How does a small protein grip a surface that is mostly greasy, with polar groups scattered through it? The site here, on the [ribosomal protein bS18]-alanine N-acetyltransferase of Ichthyocystis, combines leucines, alanines and aromatic rings with a partly acidic loop. A binder has to cover the nonpolar parts while leaving the polar ones satisfied.

Target sequence: MLRFIRREDLPRLVEIDQVCHPHPCTLTQFEDLLRSGVWGVLIDLDGEILGYTLASVNVDYMDVLNIAVSPTARRSGLGILLLLALLTQAKACGCYKVMLEVRISNTNAFSLYRWAGFELVGRRYRYYYNITPSGPRNYEDALVMKCLLGEDLDL

Starting binder, a 63-residue minibinder: MSRRERIKREIKEGYRKYFKEYREVREEYEKENPDENYEEYKRKYEELFLDFVNFVARVLREG

Predicted structure:
Amino acid sequence: MLRFIRREDLPRLVEIDQVCHPHPCTLTQFEDLLRSGVWGVLIDLDGEILGYTLASVNVDYMDVLNIAVSPTARRSGLGILLLLALLTQAKACGCYKVMLEVRISNTNAFSLYRWAGFELVGRRYRYYYNITPSGPRNYEDALVMKCLLGEDLDL
Amino acid sequence: MSRRERIKREIKEGYRKYFKEYREVREEYEKENPDENYEEYKRKYEELFLDFVNFVARVLREG
Repeated sequence: MLRFIRREDLPRLVEIDQVCHPHPCTLTQFEDLLRSGVWGVLIDLDGEILGYTLASVNVDYMDVLNIAVSPTARRSGLGILLLLALLTQAKACGCYKVMLEVRISNTNAFSLYRWAGFELVGRRYRYYYNITPSGPRNYEDALVMKCLLGEDLDL
Repeated sequence: MSRRERIKREIKEGYRKYFKEYREVREEYEKENPDENYEEYKRKYEELFLDFVNFVARVLREG
């Protein structure tokens, strides 16, 4: 069941982030985001959080801050569900577009965003940082994607 | 019709219905005293939003 994020949920979001992202948000960072008024929803199945998303609404566009789906729940459409929730909220707020960044290596997320109506509009050189156990650190480009919000979903 | 096409069609139909209902709730709120009615509007909006996104969840699971 999808529901809005509450402050009480944050310790569990920290746990999901630690398995989903190379540089996960801390509890304090999540608290600061909620205090700043970002919008967010999570997927709760019988007390287990399977995924979440956070976004900031900037007058006439939405910026996606985080999307995470638990590794054990991937392949069940939860990523699409979170994206459709984002698009629906952005439209209701009067936004004309939704923007996000994704690691160039994350081809599964890229395909998911394309399915939801996002299109590639840019590339940011060495935007993400990678740590490797065996060697020098490296960087990874980000793909910048947008979804224009019309009268209907572009599925 | 493929499963993917059926899923997309059902989601699009639900989305149109949701925004029709949302516009009605928003128009009603704007006609009344907004300062006094904001919490009721927020509750109605959140209920409609959650109904739609959980409908999508069912379509994705069952479709």

All structures and outcomes here come from computational prediction, and real binding may differ. The binder meets the target with two helices. Each design mutates the best binder so far, called the reference, and is compared with it.

## Design 1

Problem: How does Phe19→Met/Asn54→Gln alter the interaction with the target?

Solution: The predicted interaction is greatly diminished. In the reference, Phe19 on helix 1 rests against the target's Thr88, Lys91 and Ala92, while Asn54 on helix 2 hydrogen-bonds to the target's Leu2 backbone. The mutant cannot be placed reliably, and either change could be responsible.

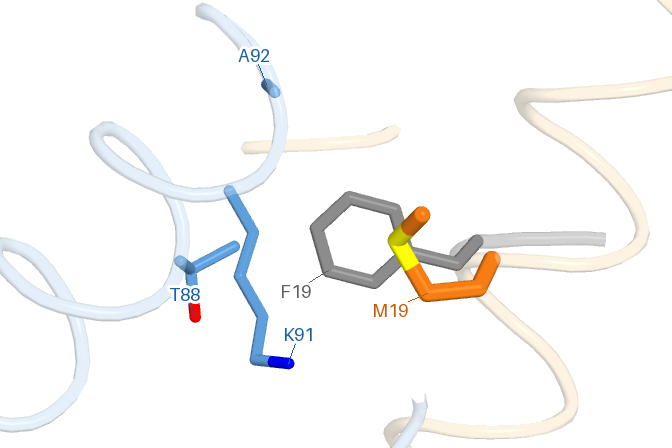
Phe19→Met near Thr88, Lys91 and Ala92, with the old side chain gray, the new one orange and target residues blue. Here and below, any dashes link polar atoms that lie close in one sampled model; the text goes by what most predictions agree on, which may be fewer bonds.

## Design 2

Problem: Does Asp35→Glu/Val53→Met damage the interface?

Solution: No, predicted binding benefits, and this becomes the reference. Residue 35 makes no lasting target contact in either form. On helix 2, Val53 touches the target's Leu2 and Ala85, and the longer methionine also reaches Leu81 and Leu84. Filling that hydrophobic patch plausibly outweighs the hydrogen bonds lost by the binder's Tyr45 and Asn54, though neither mutation is tested alone.

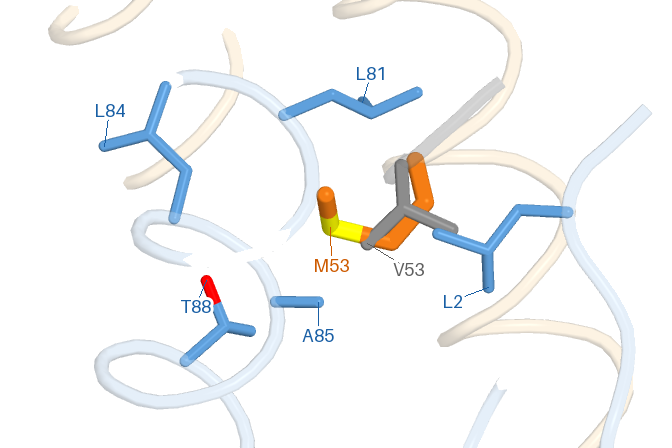
Val53→Met among the target's Leu2, Leu81, Leu84 and Ala85.

## Design 3

Problem: Is binding enhanced by Ala57→Tyr?

Solution: No, predicted binding is essentially unaltered, so alanine stays. The tyrosine, on helix 2, keeps alanine's contact with the target's Leu81 and adds Leu78. There seems to be room for a ring here, but little reward.

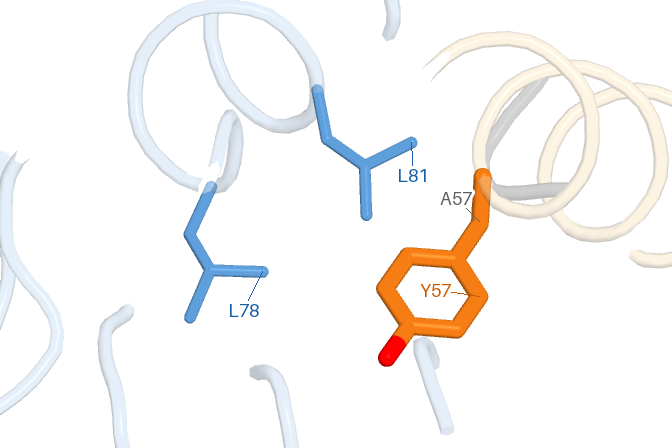
Ala57→Tyr beside the target's Leu78 and Leu81.

## Design 4

Problem: Does Leu50→Arg represent an improvement?

Solution: No, a predicted regression. Leu50 on helix 2 lies against Leu2 and Phe4 of a target strand, whereas arginine only grazes Leu2. A charged side chain is probably a poor cover for this nonpolar surface.

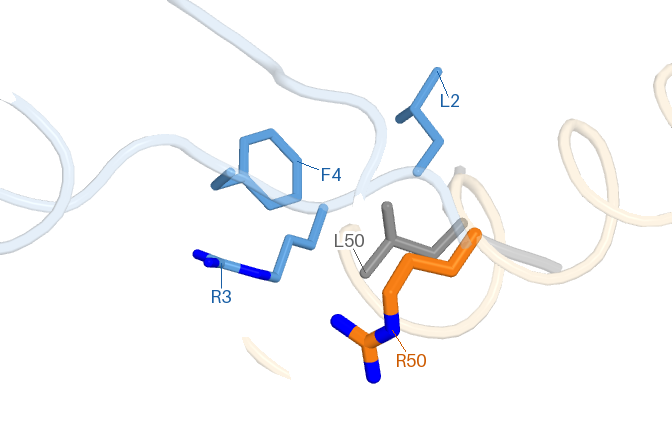
Leu50→Arg near the target's Leu2, Arg3 and Phe4.

## Design 5

Problem: What does Lys12→Tyr do to binding?

Solution: It sharply weakens predicted binding. Lys12 on helix 1 runs along the target's Leu153 and Leu155 and hydrogen-bonds to the Leu155 backbone. Tyrosine retains only the packing against Leu155, and the binder's Lys8, Ile11 and Tyr15 lose contacts too. Lysine's flexible stem and charged tip appear better matched to the target's tail.

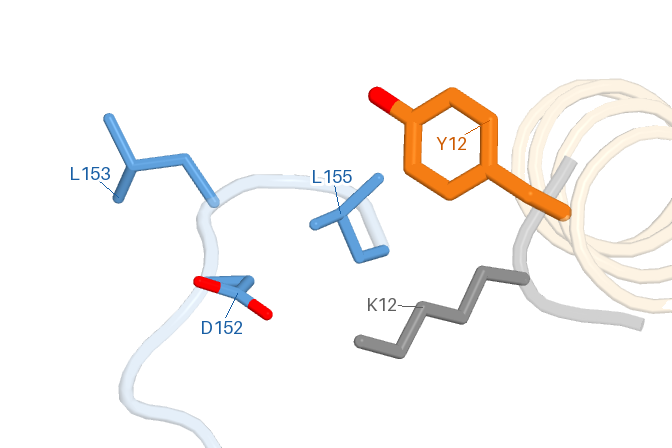
Lys12→Tyr by the target's Asp152, Leu153 and Leu155.

## Design 6

Problem: How does Glu46→Leu/Phe49→Ser alter the interaction?

Solution: The modelled interaction is severely diminished, with no dependable bound structure. In the reference's helix 2, Glu46 touches the target's Phe4, and Phe49 nestles among Phe4, Trp39, Ala85, Thr88 and Gln89. Serine would leave that pocket largely empty, a likely cause, although Leu46 may contribute.

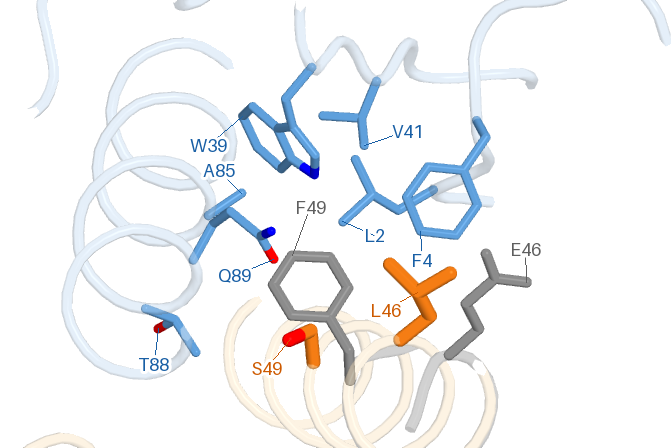
Glu46→Leu/Phe49→Ser near the target's Phe4, Trp39, Ala85, Thr88 and Gln89.

## Design 7

Problem: Does Glu46→Phe/Met53→Tyr damage the interface?

Solution: Yes, predicted binding suffers badly, and no convincing complex emerges. A rigid tyrosine may not fit where Met53 threads between the target's leucines. However, this design, like the previous one, also replaces Glu46 beside the target's Phe4, so the cause remains open.

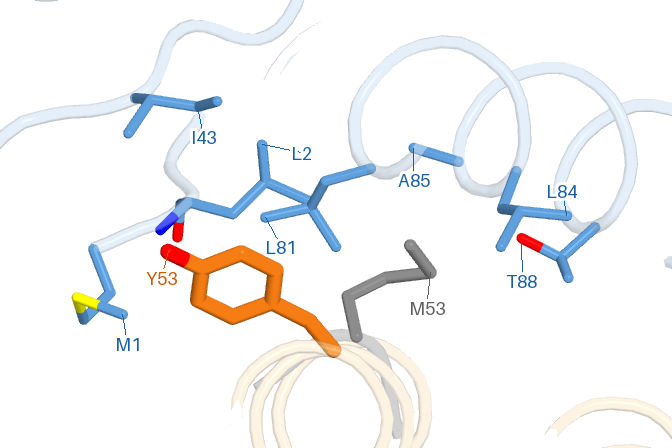
Met53→Tyr among the target's Leu2, Leu81, Leu84 and Ala85.

## Design 8

Problem: Is binding enhanced by Asn54→Met?

Solution: No, it is predicted to be diminished. Asn54 only brushes the target's Met1 and Leu2 in this reference, and methionine finds no stable partner. Contacts also rearrange along helix 1, but the small local change does not readily explain the loss.

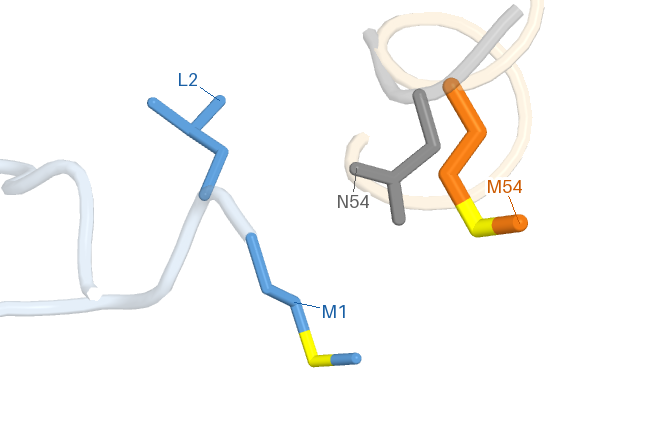
Asn54→Met near the target's Met1 and Leu2.

## Design 9

Problem: Does Phe19→Gln/Phe52→Met represent an improvement?

Solution: No, a computed regression. Both phenylalanines, one from each helix, press on the target's Thr88. Gln19 gives up that contact, along with Lys91 and Ala92, and merely skims the target's Glu151 and Asp152. Met52 makes no lasting contact. Lost aromatic packing probably matters, though the two effects cannot be separated.

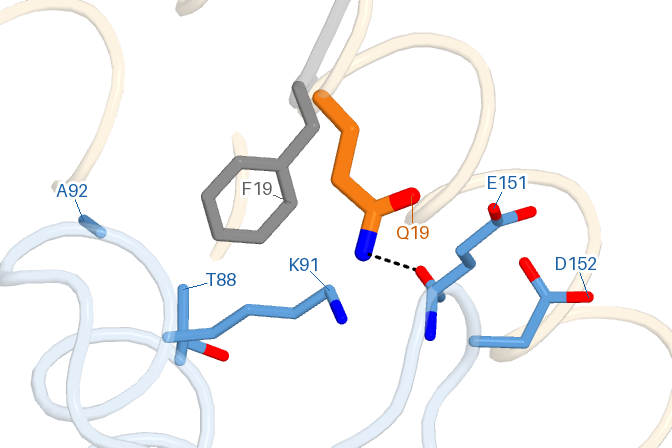
Phe19→Gln near the target's Thr88, Lys91, Ala92, Glu151 and Asp152.

## Design 10

Problem: What does Arg4→Glu do to binding?

Solution: It strengthens predicted binding, giving a new reference. Near the start of helix 1, arginine leans on the target's Trp115, whereas glutamate hydrogen-bonds to it. A carboxylate is a natural acceptor for the indole NH, which may explain the gain. The binder's Asn54 also recovers its bond to the target's Leu2 backbone.

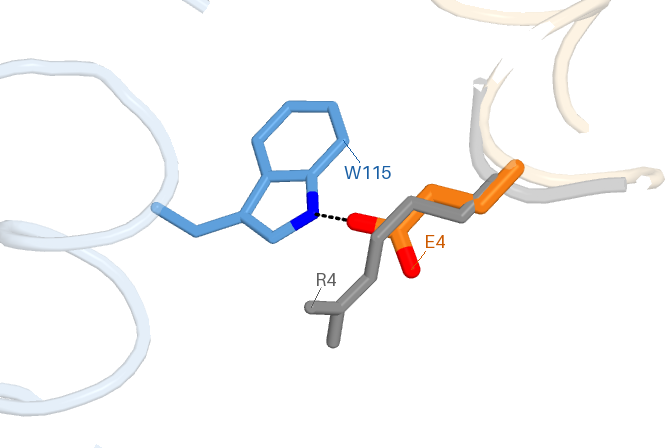
Arg4→Glu beside the target's Trp115.

## Design 11

Problem: How does Phe19→Trp/Phe49→Tyr alter the interaction?

Solution: The predicted interaction is about the same, and the reference stands. Trp19 keeps the target's Lys91 and Ala92 but loses Thr88. Tyr49 preserves the pocket contacts and adds a hydrogen bond to the target's Ala85 backbone. These aromatic swaps seem tolerated together.

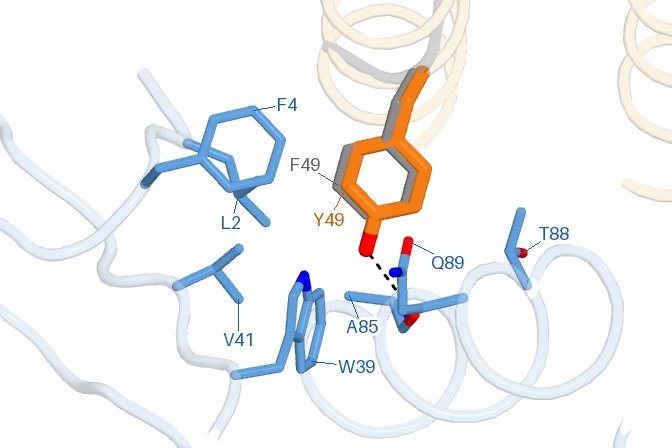
Phe49→Tyr among the target's Phe4, Trp39, Ala85, Thr88 and Gln89.

## Design 12

Problem: Does Leu60→Ile damage the interface?

Solution: Yes, binding is expected to suffer. Near the end of helix 2, isoleucine keeps leucine's contacts with the target's Ile80 and Leu81 and even adds Gly77. Farther away, the binder's Tyr15 and Phe19 both lose the target's Thr88. Branching closer to the backbone may shift how the binder sits.

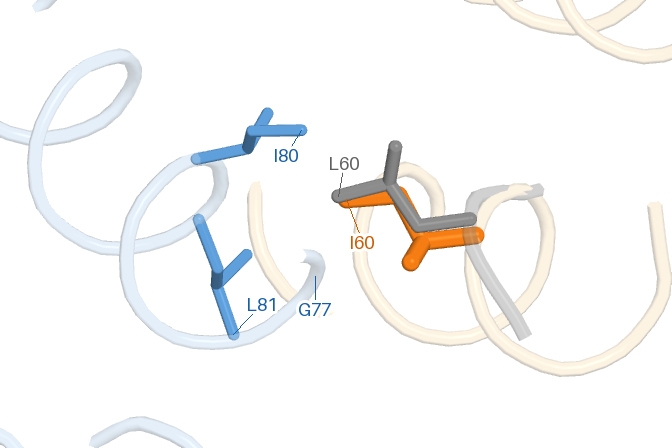
Leu60→Ile near the target's Gly77, Ile80 and Leu81.

## Design 13

Problem: Is binding enhanced by Asn54→Gln/Leu60→Glu?

Solution: No, predicted binding is greatly diminished. Gln54 loses the hydrogen bond to the target's Leu2 backbone. Glu60 still touches the target's Ile80 but lets go of Leu81, and brings a charge to a greasy patch. The binder's Lys12 also releases the target's Leu155. Both mutations could contribute.

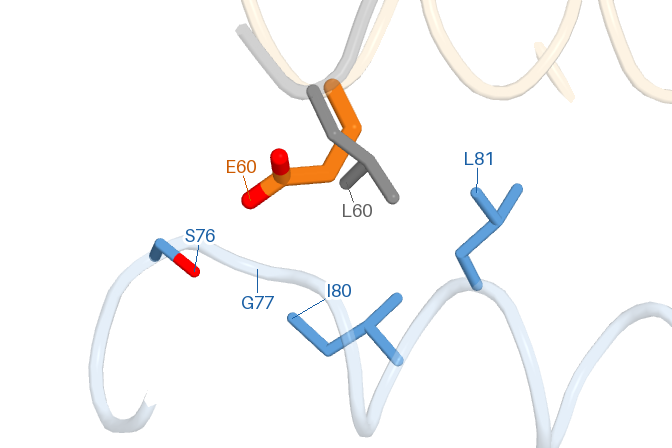
Leu60→Glu near the target's Gly77, Ile80 and Leu81.

## Design 14

Problem: Does Tyr18→Phe/Tyr22→Phe represent an improvement?

Solution: Yes, a predicted improvement, and both mutations carry forward. These helix 1 rings still meet the target's Thr88 and Ala92, respectively, although residue 22 surrenders its hydrogen bond to the Ala92 backbone. The binder's Asn54 loses its bond too, while its Tyr45 gains packing on the target's Gln89 and Ala92 and a hydrogen bond to Gln89. Removing the hydroxyls may let the neighboring rings settle better.

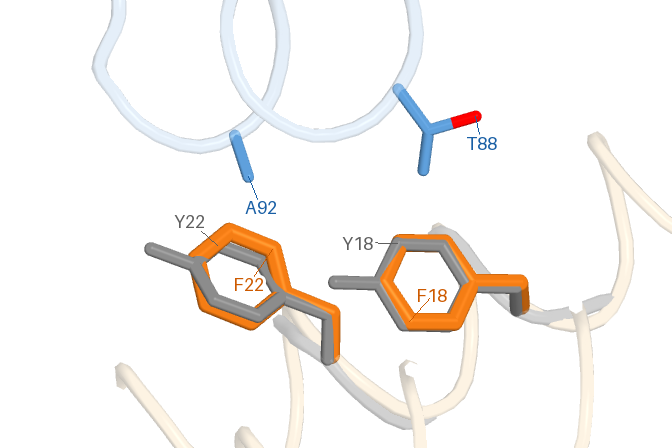
Tyr18→Phe/Tyr22→Phe beside the target's Thr88 and Ala92.

## Design 15

Problem: What does Phe49→Tyr do to binding?

Solution: Nothing notable; predicted binding holds steady, and phenylalanine stays. The ring keeps its pocket, and the hydroxyl again bonds to the target's Ala85 backbone, while the binder's Met53 loses the target's Leu81. The new bond may only repay the cost of pulling a hydroxyl out of water.

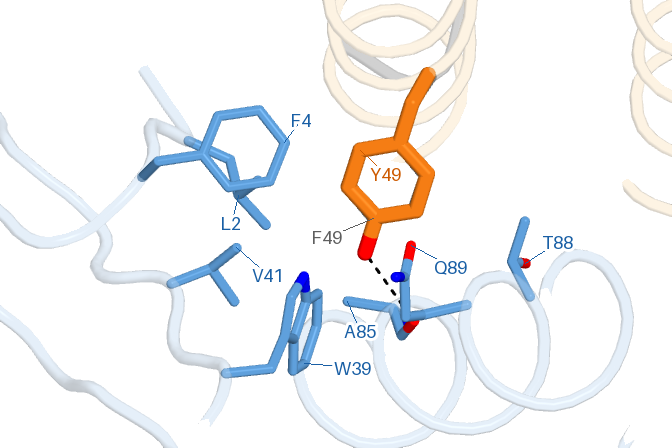
Phe49→Tyr surrounded by the target's Phe4, Trp39, Ala85, Thr88 and Gln89.

## Design 16

Problem: How does Tyr15→Val alter the interaction?

Solution: The predicted interaction is diminished. Tyr15 on helix 1 spans the target's Thr88, Asp152 and Leu153, but valine reaches only Leu153. The binder's Lys12 and Arg16 also lose contacts with the target's tail, suggesting that the ring helps hold this region together.

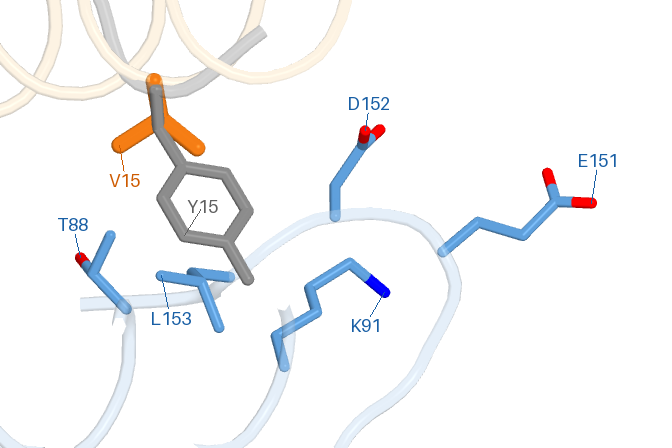
Tyr15→Val near the target's Thr88, Asp152 and Leu153.

## Design 17

Problem: Does Tyr15→Lys/Phe18→Gln damage the interface?

Solution: Yes, modelled binding suffers heavily. Lys15 trades tyrosine's contacts for packing and a backbone hydrogen bond at the target's Leu155, while the binder's Lys12 loses its own bond there. Gln18 has no lasting target contact. Removing both rings from the target's Thr88 plausibly explains the drop.

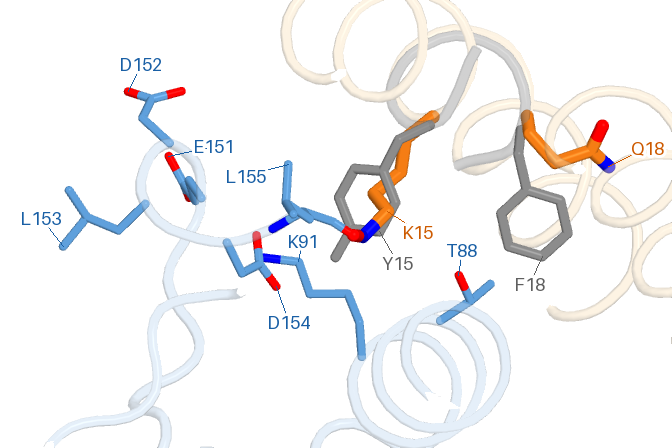
Tyr15→Lys/Phe18→Gln near the target's Thr88, Asp152, Leu153 and Leu155.

## The resulting binder

Design 14 is the best overall, carrying Arg4→Glu/Tyr18→Phe/Tyr22→Phe/Asp35→Glu/Val53→Met. It is predicted to bind far better than the starting binder, with a confidently modelled interface.

Final sequence: MSREERIKREIKEGYRKFFKEFREVREEYEKENPEENYEEYKRKYEELFLDFMNFVARVLREG

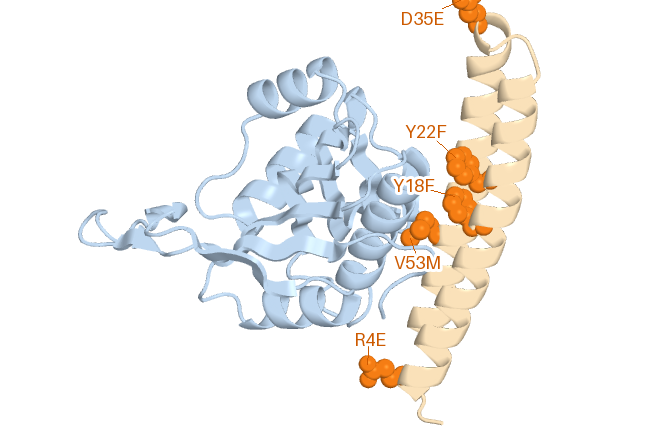
The final complex, with the target pale blue, the binder pale orange and side chains that differ from the start shown as orange spheres.

## What this target wants

On binder helix 2, the predictions favor phenylalanine or tyrosine at 49, in the pocket by the target's Phe4 and Trp39. They favor leucine at 50 and 60, and probably methionine at 53, to cover the target's Leu2, Ile80, Leu81 and Leu84.

Around the target's Thr88 and Ala92, they favor aromatic rings, with the best binder using tyrosine at 15 and 45 and phenylalanine at 18, 19, 22 and 52. Polar partners belong at the edge: the binder's Glu4 for the target's Trp115, Lys12 for the Leu155 backbone, and Arg16, never varied here, for a salt bridge with Asp152.

The predictions discourage charges on the greasy patches, small or polar replacements for the rings, and longer side chains in place of Asn54. An extra contact or hydrogen bond is no guarantee of better predicted binding.